The target is N-acetyllactosaminide beta-1,6-N-acetylglucosaminyl-transferase from Echinostomatoidea, possibly a single domain of it.

Target sequence: MNNREQFDWYKGSFLTALSREFVKFMFTNPNALELIESMRRESEQRKVQDELLFSTLAFNPHLGAPGACLHAHRHNSSDPRSWFLARFVNWNASNCPSGYAVHGVCIFGAGDVPILIRQPHLMANKFFWDFQPVAYACMEYWLVKRLRYEKAYRVLHPSFDRRLYANLYCSSDHI

Starting minibinder sequence: MKKVRVEREGDEVFVKAEEETPDGRSRNIIEVIFDVDADEDLSEEDKELLEQLQELLSSLFGYEIVD

In silico complex, binder last:
């Protein structure tokens, strides 16, 4: 019996931040190697979705992935504990504050800045260098202000809510 | 066109996977972040992990490995 039959397959956001320990697990653990090999075999016959690999490893804790979620949780925009917080992307392409979208993703402009400064995510995508570059400049200025605050007061800036990250299903319920 | 590269910025090493859209712009799809010792060369283990990750993204998902 191959290990593919022991996995629950999950589709998640491919916009992913991974640790060294997770990557080491991917290439040393026999179950992870078998999952990767099964995807290689599948790719000979059809396109394999890059979103599938990382989410499947993260939501099958019996595989032992560092930081793997102890219980499978589907993404639900109404439940902040299920959010993917690595990277903010605005997928509401018909209602981009900038009025500009490419491939279903909003391109950030000046109107996005008030929204972006309130987001809890570690990163934000997508900026185009030649589209309303003031948006990127404003975000850089705001980040410098946050860094100066943290240096001056030796605490995290109040706009960063560590509790949101601590309360994610996978942050509190992981290996 | 999908491209993957490794970049070092001080005490962090990034594996950045991006896709170039038909209009010639790009989007970031994956970033993997290693904390490293900023004043030392990468360990041989870390070099191997980064190479394996780039190879996986290339062979399985069609990313071109670039400098």
């Amino acid at each position: 019996m191959n290990n593919r039959e022991q996995f629950d397959w999950y589709k998640g956001s491919f916009l992913t931040a991974l640790s060294r320990e997770f990557v080491k697990f991917m290439f040393t653990n026999p179950n992870a190697l078998e999952l990767i090999e099964s995807m290689r075999r599948e790719s000979e016959q059809r396109k394999v979705q890059d979103e599938l690999l990382f989410s499947t490893l993260a939501f099958n804790p019996h595989l032992g992935a560092p930081g793997a979620c102890l219980h499978a949780h589907r993404h639900n925009s109404s439940d902040p504990r299920s959010w993917f917080l690595a990277r903010f992307v605005n997928w509401n392409a018909s209602n981009c504050p900038s009025g500009y979208a490419v491939h279903g993703v909003c391109i950030f402009g000046a109107g996005d800045v008030p929204i972006l400064i309130r987001q809890p995510h570690l990163m934000a995508n997508k900026f185009f260098w030649d589209f309303q570059p003031v948006a990127y400049a404003c975000m850089e200025y705001w980040l410098v202000k946050r860094l100066r605050y943290e240096k001056a007061y030796r605490v995290l800036h109040p706009s960063f809510d560590r509790r949101l990250y601590a309360n994610l299903y996978c942050s509190s319920d992981h290996i | 066109m999908k491209k993957v590269r490794v970049e070092r910025e001080g005490d962090e090493v990034f594996v950045k996977a991006e896709e170039e859209t038909p209009d010639g712009r790009s989007r970031n799809i994956i970033e993997v972040i290693f904390d490293v010792d900023a004043d030392e060369d990468l360990s041989e283990e870390d070099k191997e992990l980064l190479e394996q990750l780039q190879e996986l993204l290339s062979s399985l998902f069609g990313y071109e490995i670039v400098d």

Every structure and binding effect described here is computed rather than measured.

## Variant 1: positions 21 and 46

With glutamine in place of the binder's Thr21 and serine in place of Asp46, predicted binding is unchanged. Neither residue at 21 touches the target steadily. Ser46 only grazes the target's Arg20, so the salt bridge made by Asp46 seems dispensable here. The starting design remains the incumbent.

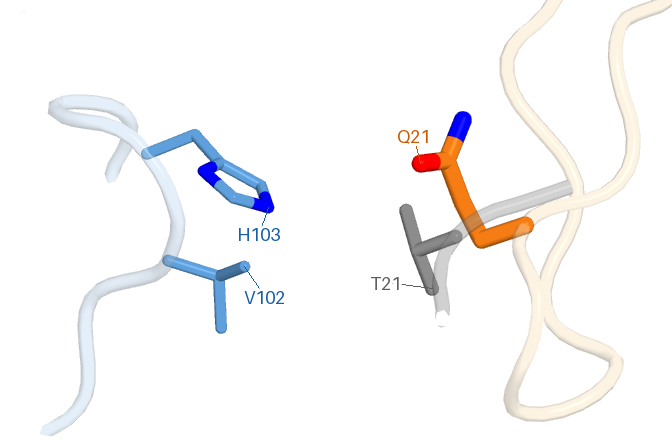
Glutamine in place of Thr21, with the old side chain gray, the new one orange and the target's Val102 and His103 blue. These views use one predicted model apiece and draw its polar contacts as dashes; the description keeps to bonds found in a majority of the models.

## Variant 2: positions 33 and 35

Tryptophan in place of Ile33 and alanine in place of Asp35 leave predicted affinity about level and are not kept. Position 33, on the binder's third strand, trades a backbone hydrogen bond with the target's Leu18 for faint contact with that residue and Met123. Ala35 preserves the bond to the target's Arg20, which uses the binder's backbone.

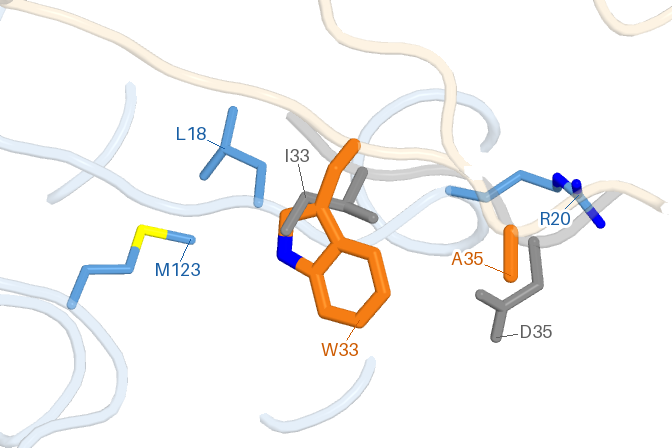
Tryptophan at 33 and alanine at 35, with the target's Leu18, Arg20 and Met123.

## Variant 3: positions 2, 49 and 52

Methionine in place of Lys2, glutamate in place of Leu49 and phenylalanine in place of Gln52 come out behind in the prediction. No reliable pose emerges. In the incumbent's helix, Leu49 rests against the target's Val23 and Lys24, and Gln52 against Phe27. Charging this largely nonpolar contact may outweigh any relief from moving Lys2's positive charge away from the target's Lys47.

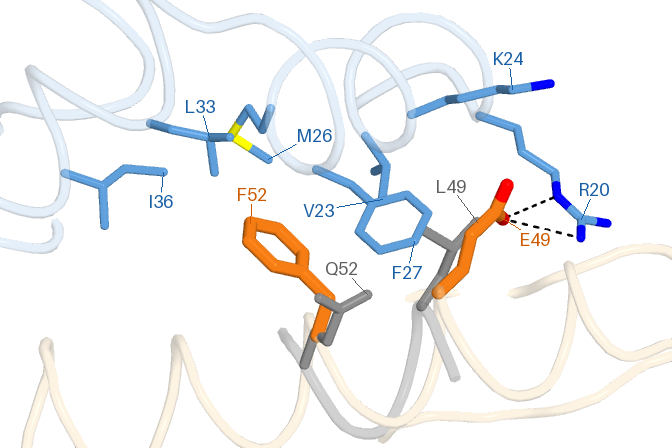
Glutamate at 49 and phenylalanine at 52, with target residues including Val23, Lys24 and Phe27.

## Variant 4: positions 18 and 29

Predicted affinity rises with aspartate in place of Glu18 and leucine in place of Ile29, making this the incumbent. Position 18 has no steady target contact either way. Position 29 exchanges contact with the target's Phe14 for a backbone hydrogen bond with Thr16, and the binder's Glu31 gains one with the target's Leu18. Better strand pairing plausibly explains the gain.

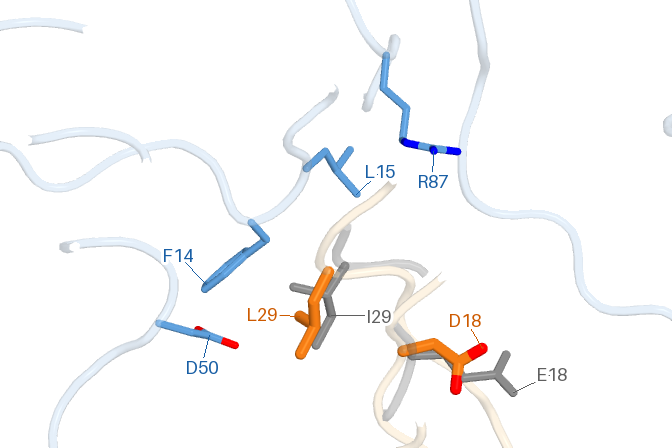
Leucine at 29 and aspartate at 18, with the target's Phe14, Leu15, Asp50 and Arg87.

## Variant 5: positions 29 and 31

Isoleucine in place of Leu29 and tyrosine in place of Glu31 make no appreciable difference to predicted binding, so the incumbent stays. Both positions lose backbone bonds with the target's Thr16. Nonpolar contact may compensate: Ile29 meets the target's Phe14 and Leu15, and Tyr31 its Phe14 and Phe54.

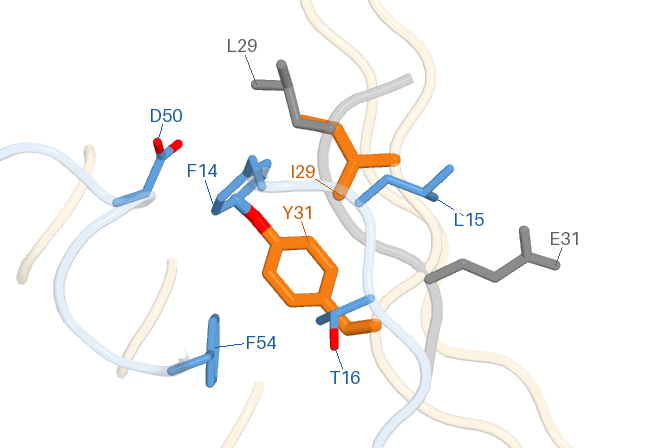
Tyrosine at 31 and isoleucine at 29 near the target's Phe14, Thr16 and Phe54, with the old binder overlaid on the new pose.

## Variant 6: positions 29 and 30

Tyrosine in place of Leu29 and threonine in place of Ile30 draw level with the incumbent in the prediction and are set aside. Tyr29 touches the target's Leu15 but loses the Thr16 bond, while Thr30 gives up the target's Asp50 and Phe54. New contacts from the binder's Ala17 and Tyr63 to the target's Phe14 may offset these losses.

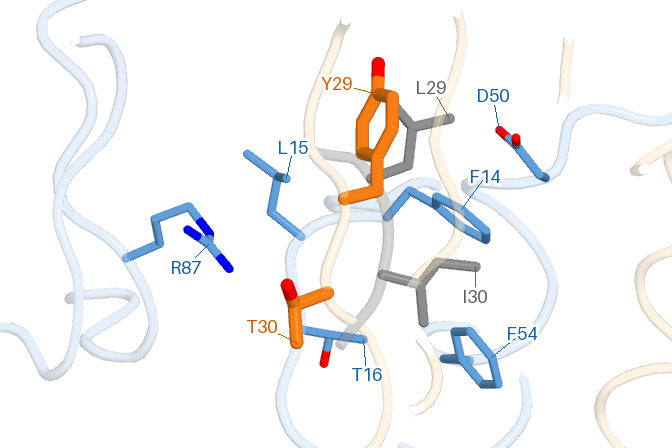
Threonine at 30 and tyrosine at 29, with target residues including Leu15, Thr16 and Phe54.

## Variant 7: positions 49, 52 and 53

Glutamate in place of both Leu49 and Gln52, with phenylalanine in place of Leu53, is predicted to destabilize the complex severely. The binder cannot be placed with confidence. These helix positions had covered the target's Val23, Lys24 and Phe27, where two carboxylates and a bulkier ring may fit poorly. Both variants carrying Glu49 fall behind, though neither isolates it.

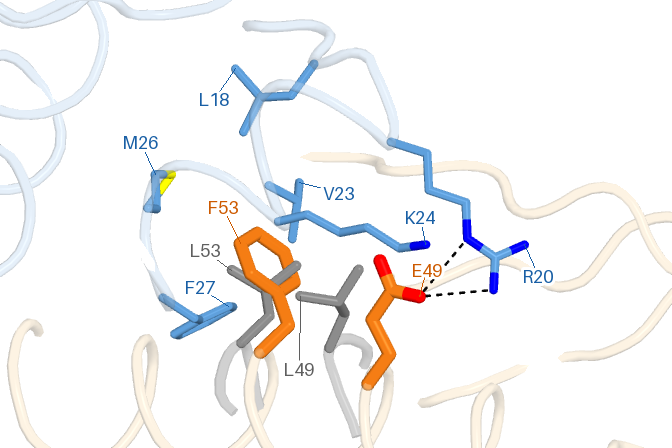
Phenylalanine at 53 and glutamate at 49, with target residues including Val23, Lys24 and Phe27.

## Variant 8: positions 3, 23 and 31

Arginine in place of Lys3, valine in place of Asp23 and leucine in place of Glu31 come out ahead in the prediction and form the new incumbent. Arg3 makes no steady contact, and the binder's Val23 only brushes the target's Tyr100 and Phe128. Leu31 keeps the backbone bonds with the target's Thr16 and Leu18 and adds contact with its Ala17, a natural partner for a nonpolar side chain. The pose also shifts, bringing Leu29 against the target's Met123, so the credit cannot be assigned to one substitution.

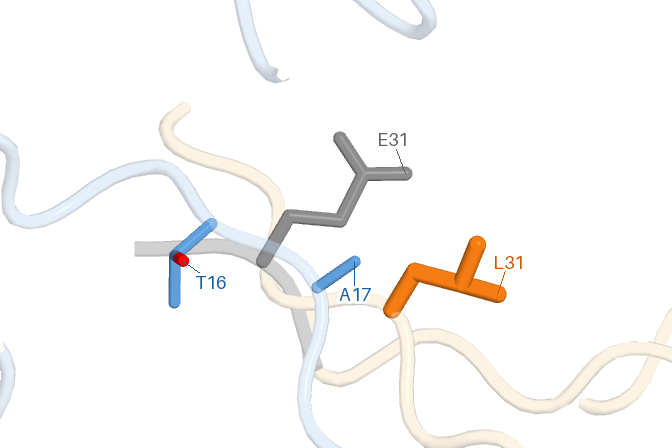
Leucine at 31 beside the target's Thr16 and Ala17, with the old binder overlaid on the new pose.

## Variant 9: positions 17, 25, 29 and 45

Predicted binding is reduced by proline in place of Ala17, histidine in place of Arg25, tyrosine in place of Leu29 and methionine in place of Glu45. Tyr29 adds a hydrogen bond to the target's Tyr136, but the other changes subtract. Pro17, ill suited to a strand, loses the target's Phe14; His25 loses a backbone bond with Trp129; and Met45 cannot replace the salt bridges to Arg20 and Lys24.

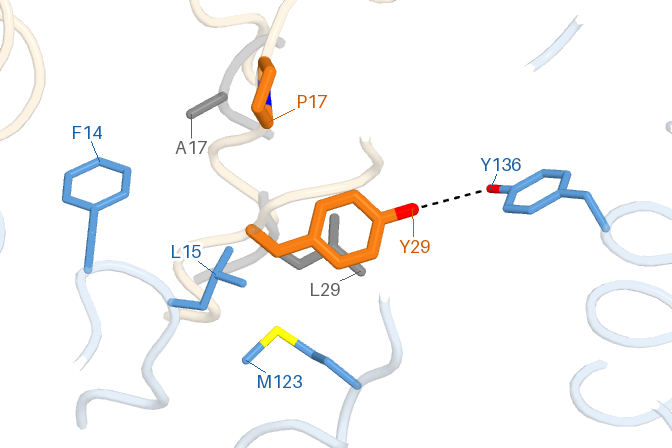
Tyrosine at 29 and proline at 17, with the target's Phe14, Leu15, Met123 and Tyr136.

## Variant 10: positions 23, 28, 29 and 34

Glutamate in place of Val23, glutamine in place of Asn28, methionine in place of Leu29 and serine in place of Phe34 are predicted to stabilize the complex. All four pass into the incumbent.

Glu23, in a loop, hydrogen-bonds to the target's Tyr100 and His103 and lies against Val102 and Phe128, far more than valine managed. Gln28 reaches the target's Asn125. Flexible, nonpolar Met29 spans the target's Met123 and Leu143, and Ser34 pairs its backbone with Leu18 and Arg20. The binder's Glu9 and Phe14 also engage the target helix bearing Leu143, Leu147 and Arg148. This broader interface probably accounts for the gain.

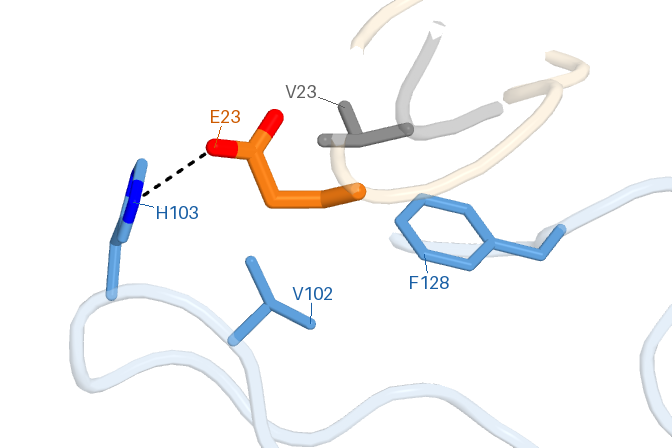
Glutamate at 23, with the target's Val102, His103 and Phe128.

## Variant 11: positions 33 and 36

With leucine in place of Ile33 and isoleucine in place of Val36, predicted affinity falls sharply. Position 33 moves from the target's Val23 to Arg20, which position 36 still only skims. The binder's Glu9 loses the target's Leu147 and Arg148, and its Phe14 loses Leu143. Even conservative substitutions can apparently unseat distant contacts.

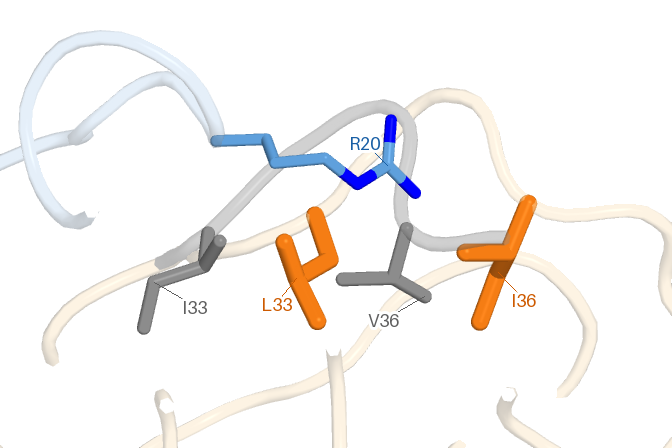
Leucine at 33 and isoleucine at 36 near the target's Arg20, with the old binder overlaid on the new pose.

## Variant 12: positions 28 and 31

Asparagine in place of Gln28 and arginine in place of Leu31 come out far behind in the prediction. The shorter Asn28 touches the target's Phe14 instead of Leu15 and Asn125. Arg31 leaves the target's Phe54 and takes up backbone bonds with Thr16 and Leu18, suggesting that the strand has slipped. The same contacts of the binder's Glu9 and Phe14 disappear again.

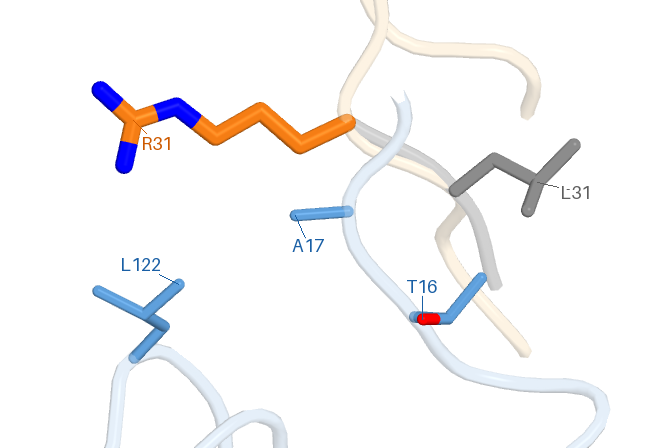
Arginine at 31 with the target's Thr16, Ala17 and Leu122, and the old binder overlaid on the new pose.

## Variant 13: positions 27, 33, 45 and 61

Predicted binding is greatly reduced by lysine in place of Arg27, leucine in place of Ile33, methionine in place of Glu45 and glutamine in place of Phe61. With no dependable pose, only the old contacts offer clues. Arg27 lay against the target's Trp129 and Tyr136, Ile33 met Val23, and Glu45 supplied salt bridges. Phe61 nestled among the target's Phe14, Gln49, Asp50 and Leu53, a site that polar glutamine may fill poorly.

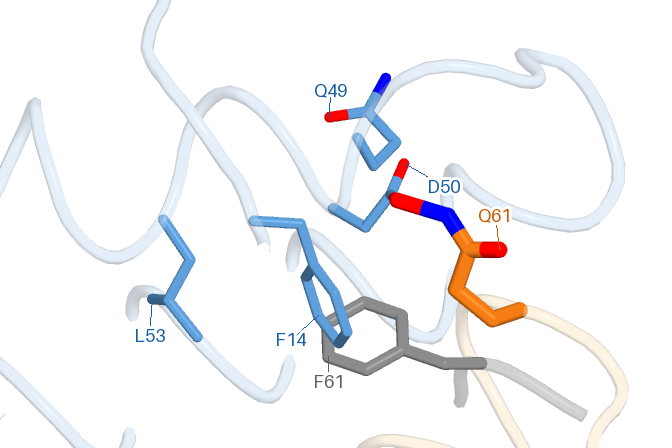
Glutamine at 61, with the target's Phe14, Gln49, Asp50 and Leu53.

## Variant 14: positions 29, 49, 56 and 61

Threonine in place of Met29, lysine in place of Leu49, phenylalanine in place of Leu56 and tyrosine in place of Phe61 are predicted to destabilize the complex strongly. Phe56 extends its reach to the target's Ile36 and Leu53. However, short Thr29 loses the target's Leu143, Tyr61 loses Gln49 and Leu53, and Lys49 puts a positive charge beside the target's Lys24. Any of these could contribute.

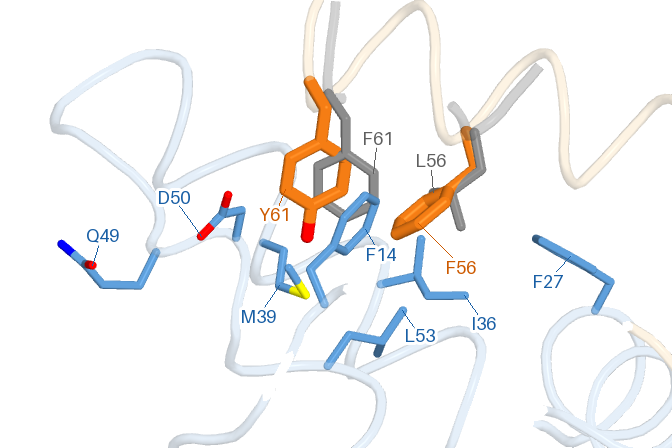
Tyrosine at 61 and phenylalanine at 56, with target residues including Phe14, Phe27, Ile36 and Leu53.

## Variant 15: positions 9, 16, 31 and 52

Predicted affinity falls steeply with leucine in place of Glu9, alanine in place of Lys16, and glutamate in place of both Leu31 and Gln52. The first two remove salt bridges to the target's Arg148 and Glu140, respectively, while Glu52 still touches Phe27. The pose shifts, and Glu31 pairs with the target's Leu122. Its new contacts apparently cannot repay the losses, which include Glu23's hydrogen bond to the target's His103.

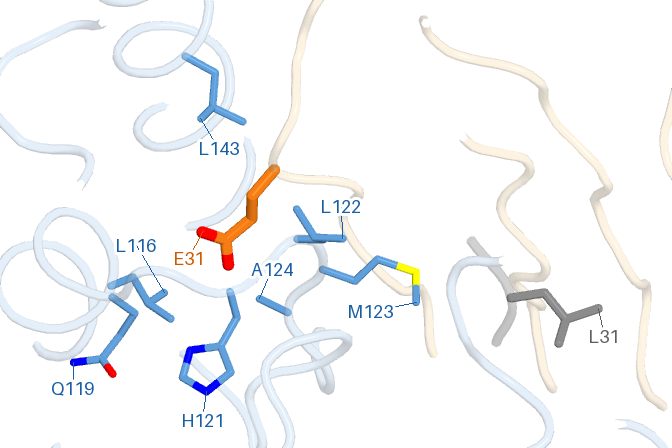
Glutamate at 31 near the target's Leu122, Met123 and Leu143, with the old binder overlaid on the new pose.

## Variant 16: positions 33, 60 and 61

Leucine in place of Ile33, glutamine in place of Leu60 and alanine in place of Phe61 come out far behind in the prediction. The modelled placement is uncertain. Leu60 had covered the target's Met39 and Arg40, and losing it together with the Phe61 ring probably strips the helix of a nonpolar anchor. Leu33, present in two earlier large setbacks, is also a suspect.

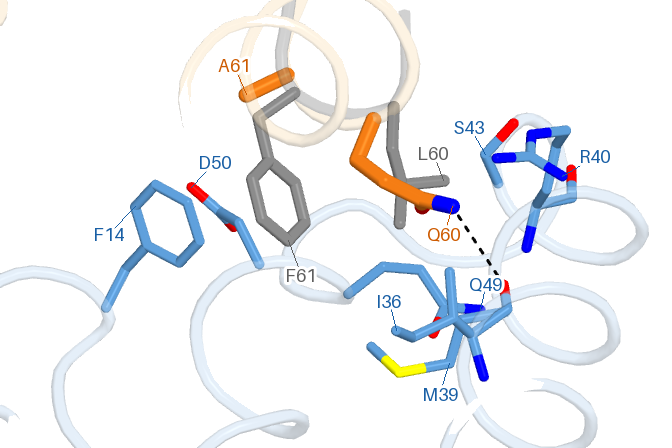
Glutamine at 60 and alanine at 61, with target residues including Phe14, Met39, Arg40 and Asp50.

## Variant 17: positions 9, 32, 45 and 60

Asparagine in place of Glu9, glutamate in place of Val32, lysine in place of Glu45 and methionine in place of Leu60 greatly reduce predicted binding. Met60 adds contact with the target's Ile36. But Asn9 loses the salt bridge to the target's Arg148, and Lys45 those to Arg20 and Lys24. Glu32 forfeits valine's backbone pairing with the target's Thr16 and Leu18, perhaps because a charge fits badly beside Ala17 and Met123.

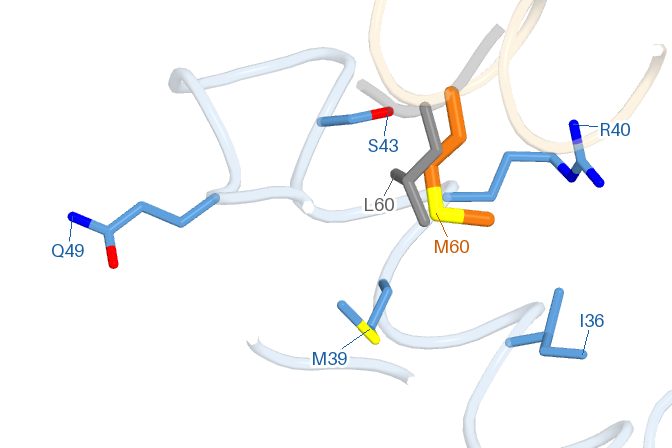
Methionine at 60, with target residues including Ile36, Met39 and Arg40.

## Variant 18: positions 14 and 60

With methionine in place of the binder's Phe14 and tryptophan in place of Leu60, predicted affinity falls markedly. Trp60 touches more of the target, adding Ile36 and Gln49. Met14, however, loses the ring's hold on the target's Leu143 and Leu147, and Glu9 and Met29 also let go of that helix. A larger side chain at one site seems not to compensate for losing another site.

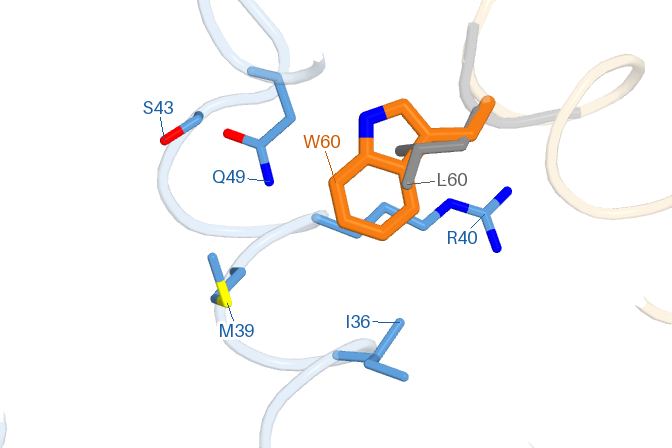
Tryptophan at 60, with target residues including Ile36, Met39, Arg40 and Gln49.

## What the predictions favor

The best design is variant 10, which combines the substitutions retained from variants 4, 8 and 10 and comes out far ahead of the start in the prediction.

Final sequence: MKRVRVEREGDEVFVKADEETPEGRSRQMILVISDVDADEDLSEEDKELLEQLQELLSSLFGYEIVD

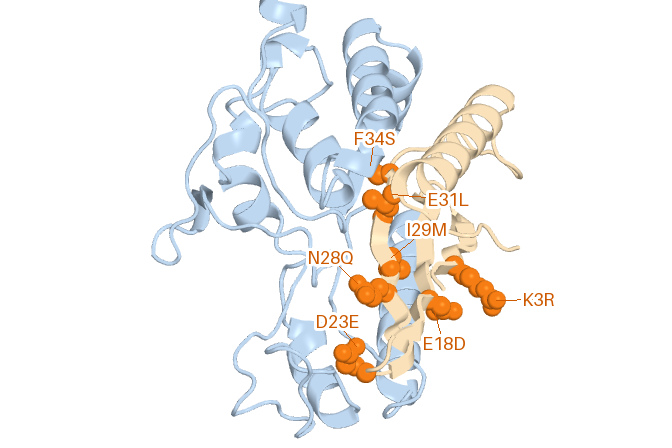
The whole final complex, with the target pale blue, the binder pale orange and side chains that differ from the start as orange spheres.

The predictions favor a binder strand that pairs with the target's backbone in two places. Ile30, Val32 and Ser34 follow the target from Thr16 to Arg20, while Arg25 and Arg27 pair with its Trp129 and Phe127. Nonpolar side chains at 30 through 33 suit this strand, and glutamate at 23 links the adjoining loop to the target's His103.

On one flank, the favored binder presents phenylalanine at 14 and methionine at 29 to the target's Leu143, with Glu9 and Lys16 complementing the target's Arg148 and Glu140. On the other, its helix offers leucines at 49, 53, 56 and 60 to the target's Lys24, Phe27 and Met39, phenylalanine at 61 to the target's Phe14 and Leu53, and acids at 45 and 46 to the basic patch around Arg20.

Because substitutions came in groups, these individual preferences remain inferences. The predictions argue against charge at 49 or, in the final pose, at 31 and 32; against leucine at 33; against removing the acids at 9 and 45; and against replacing the phenylalanines at 14 and 61. They favor keeping the strand and both flanks engaged over enlarging any single contact.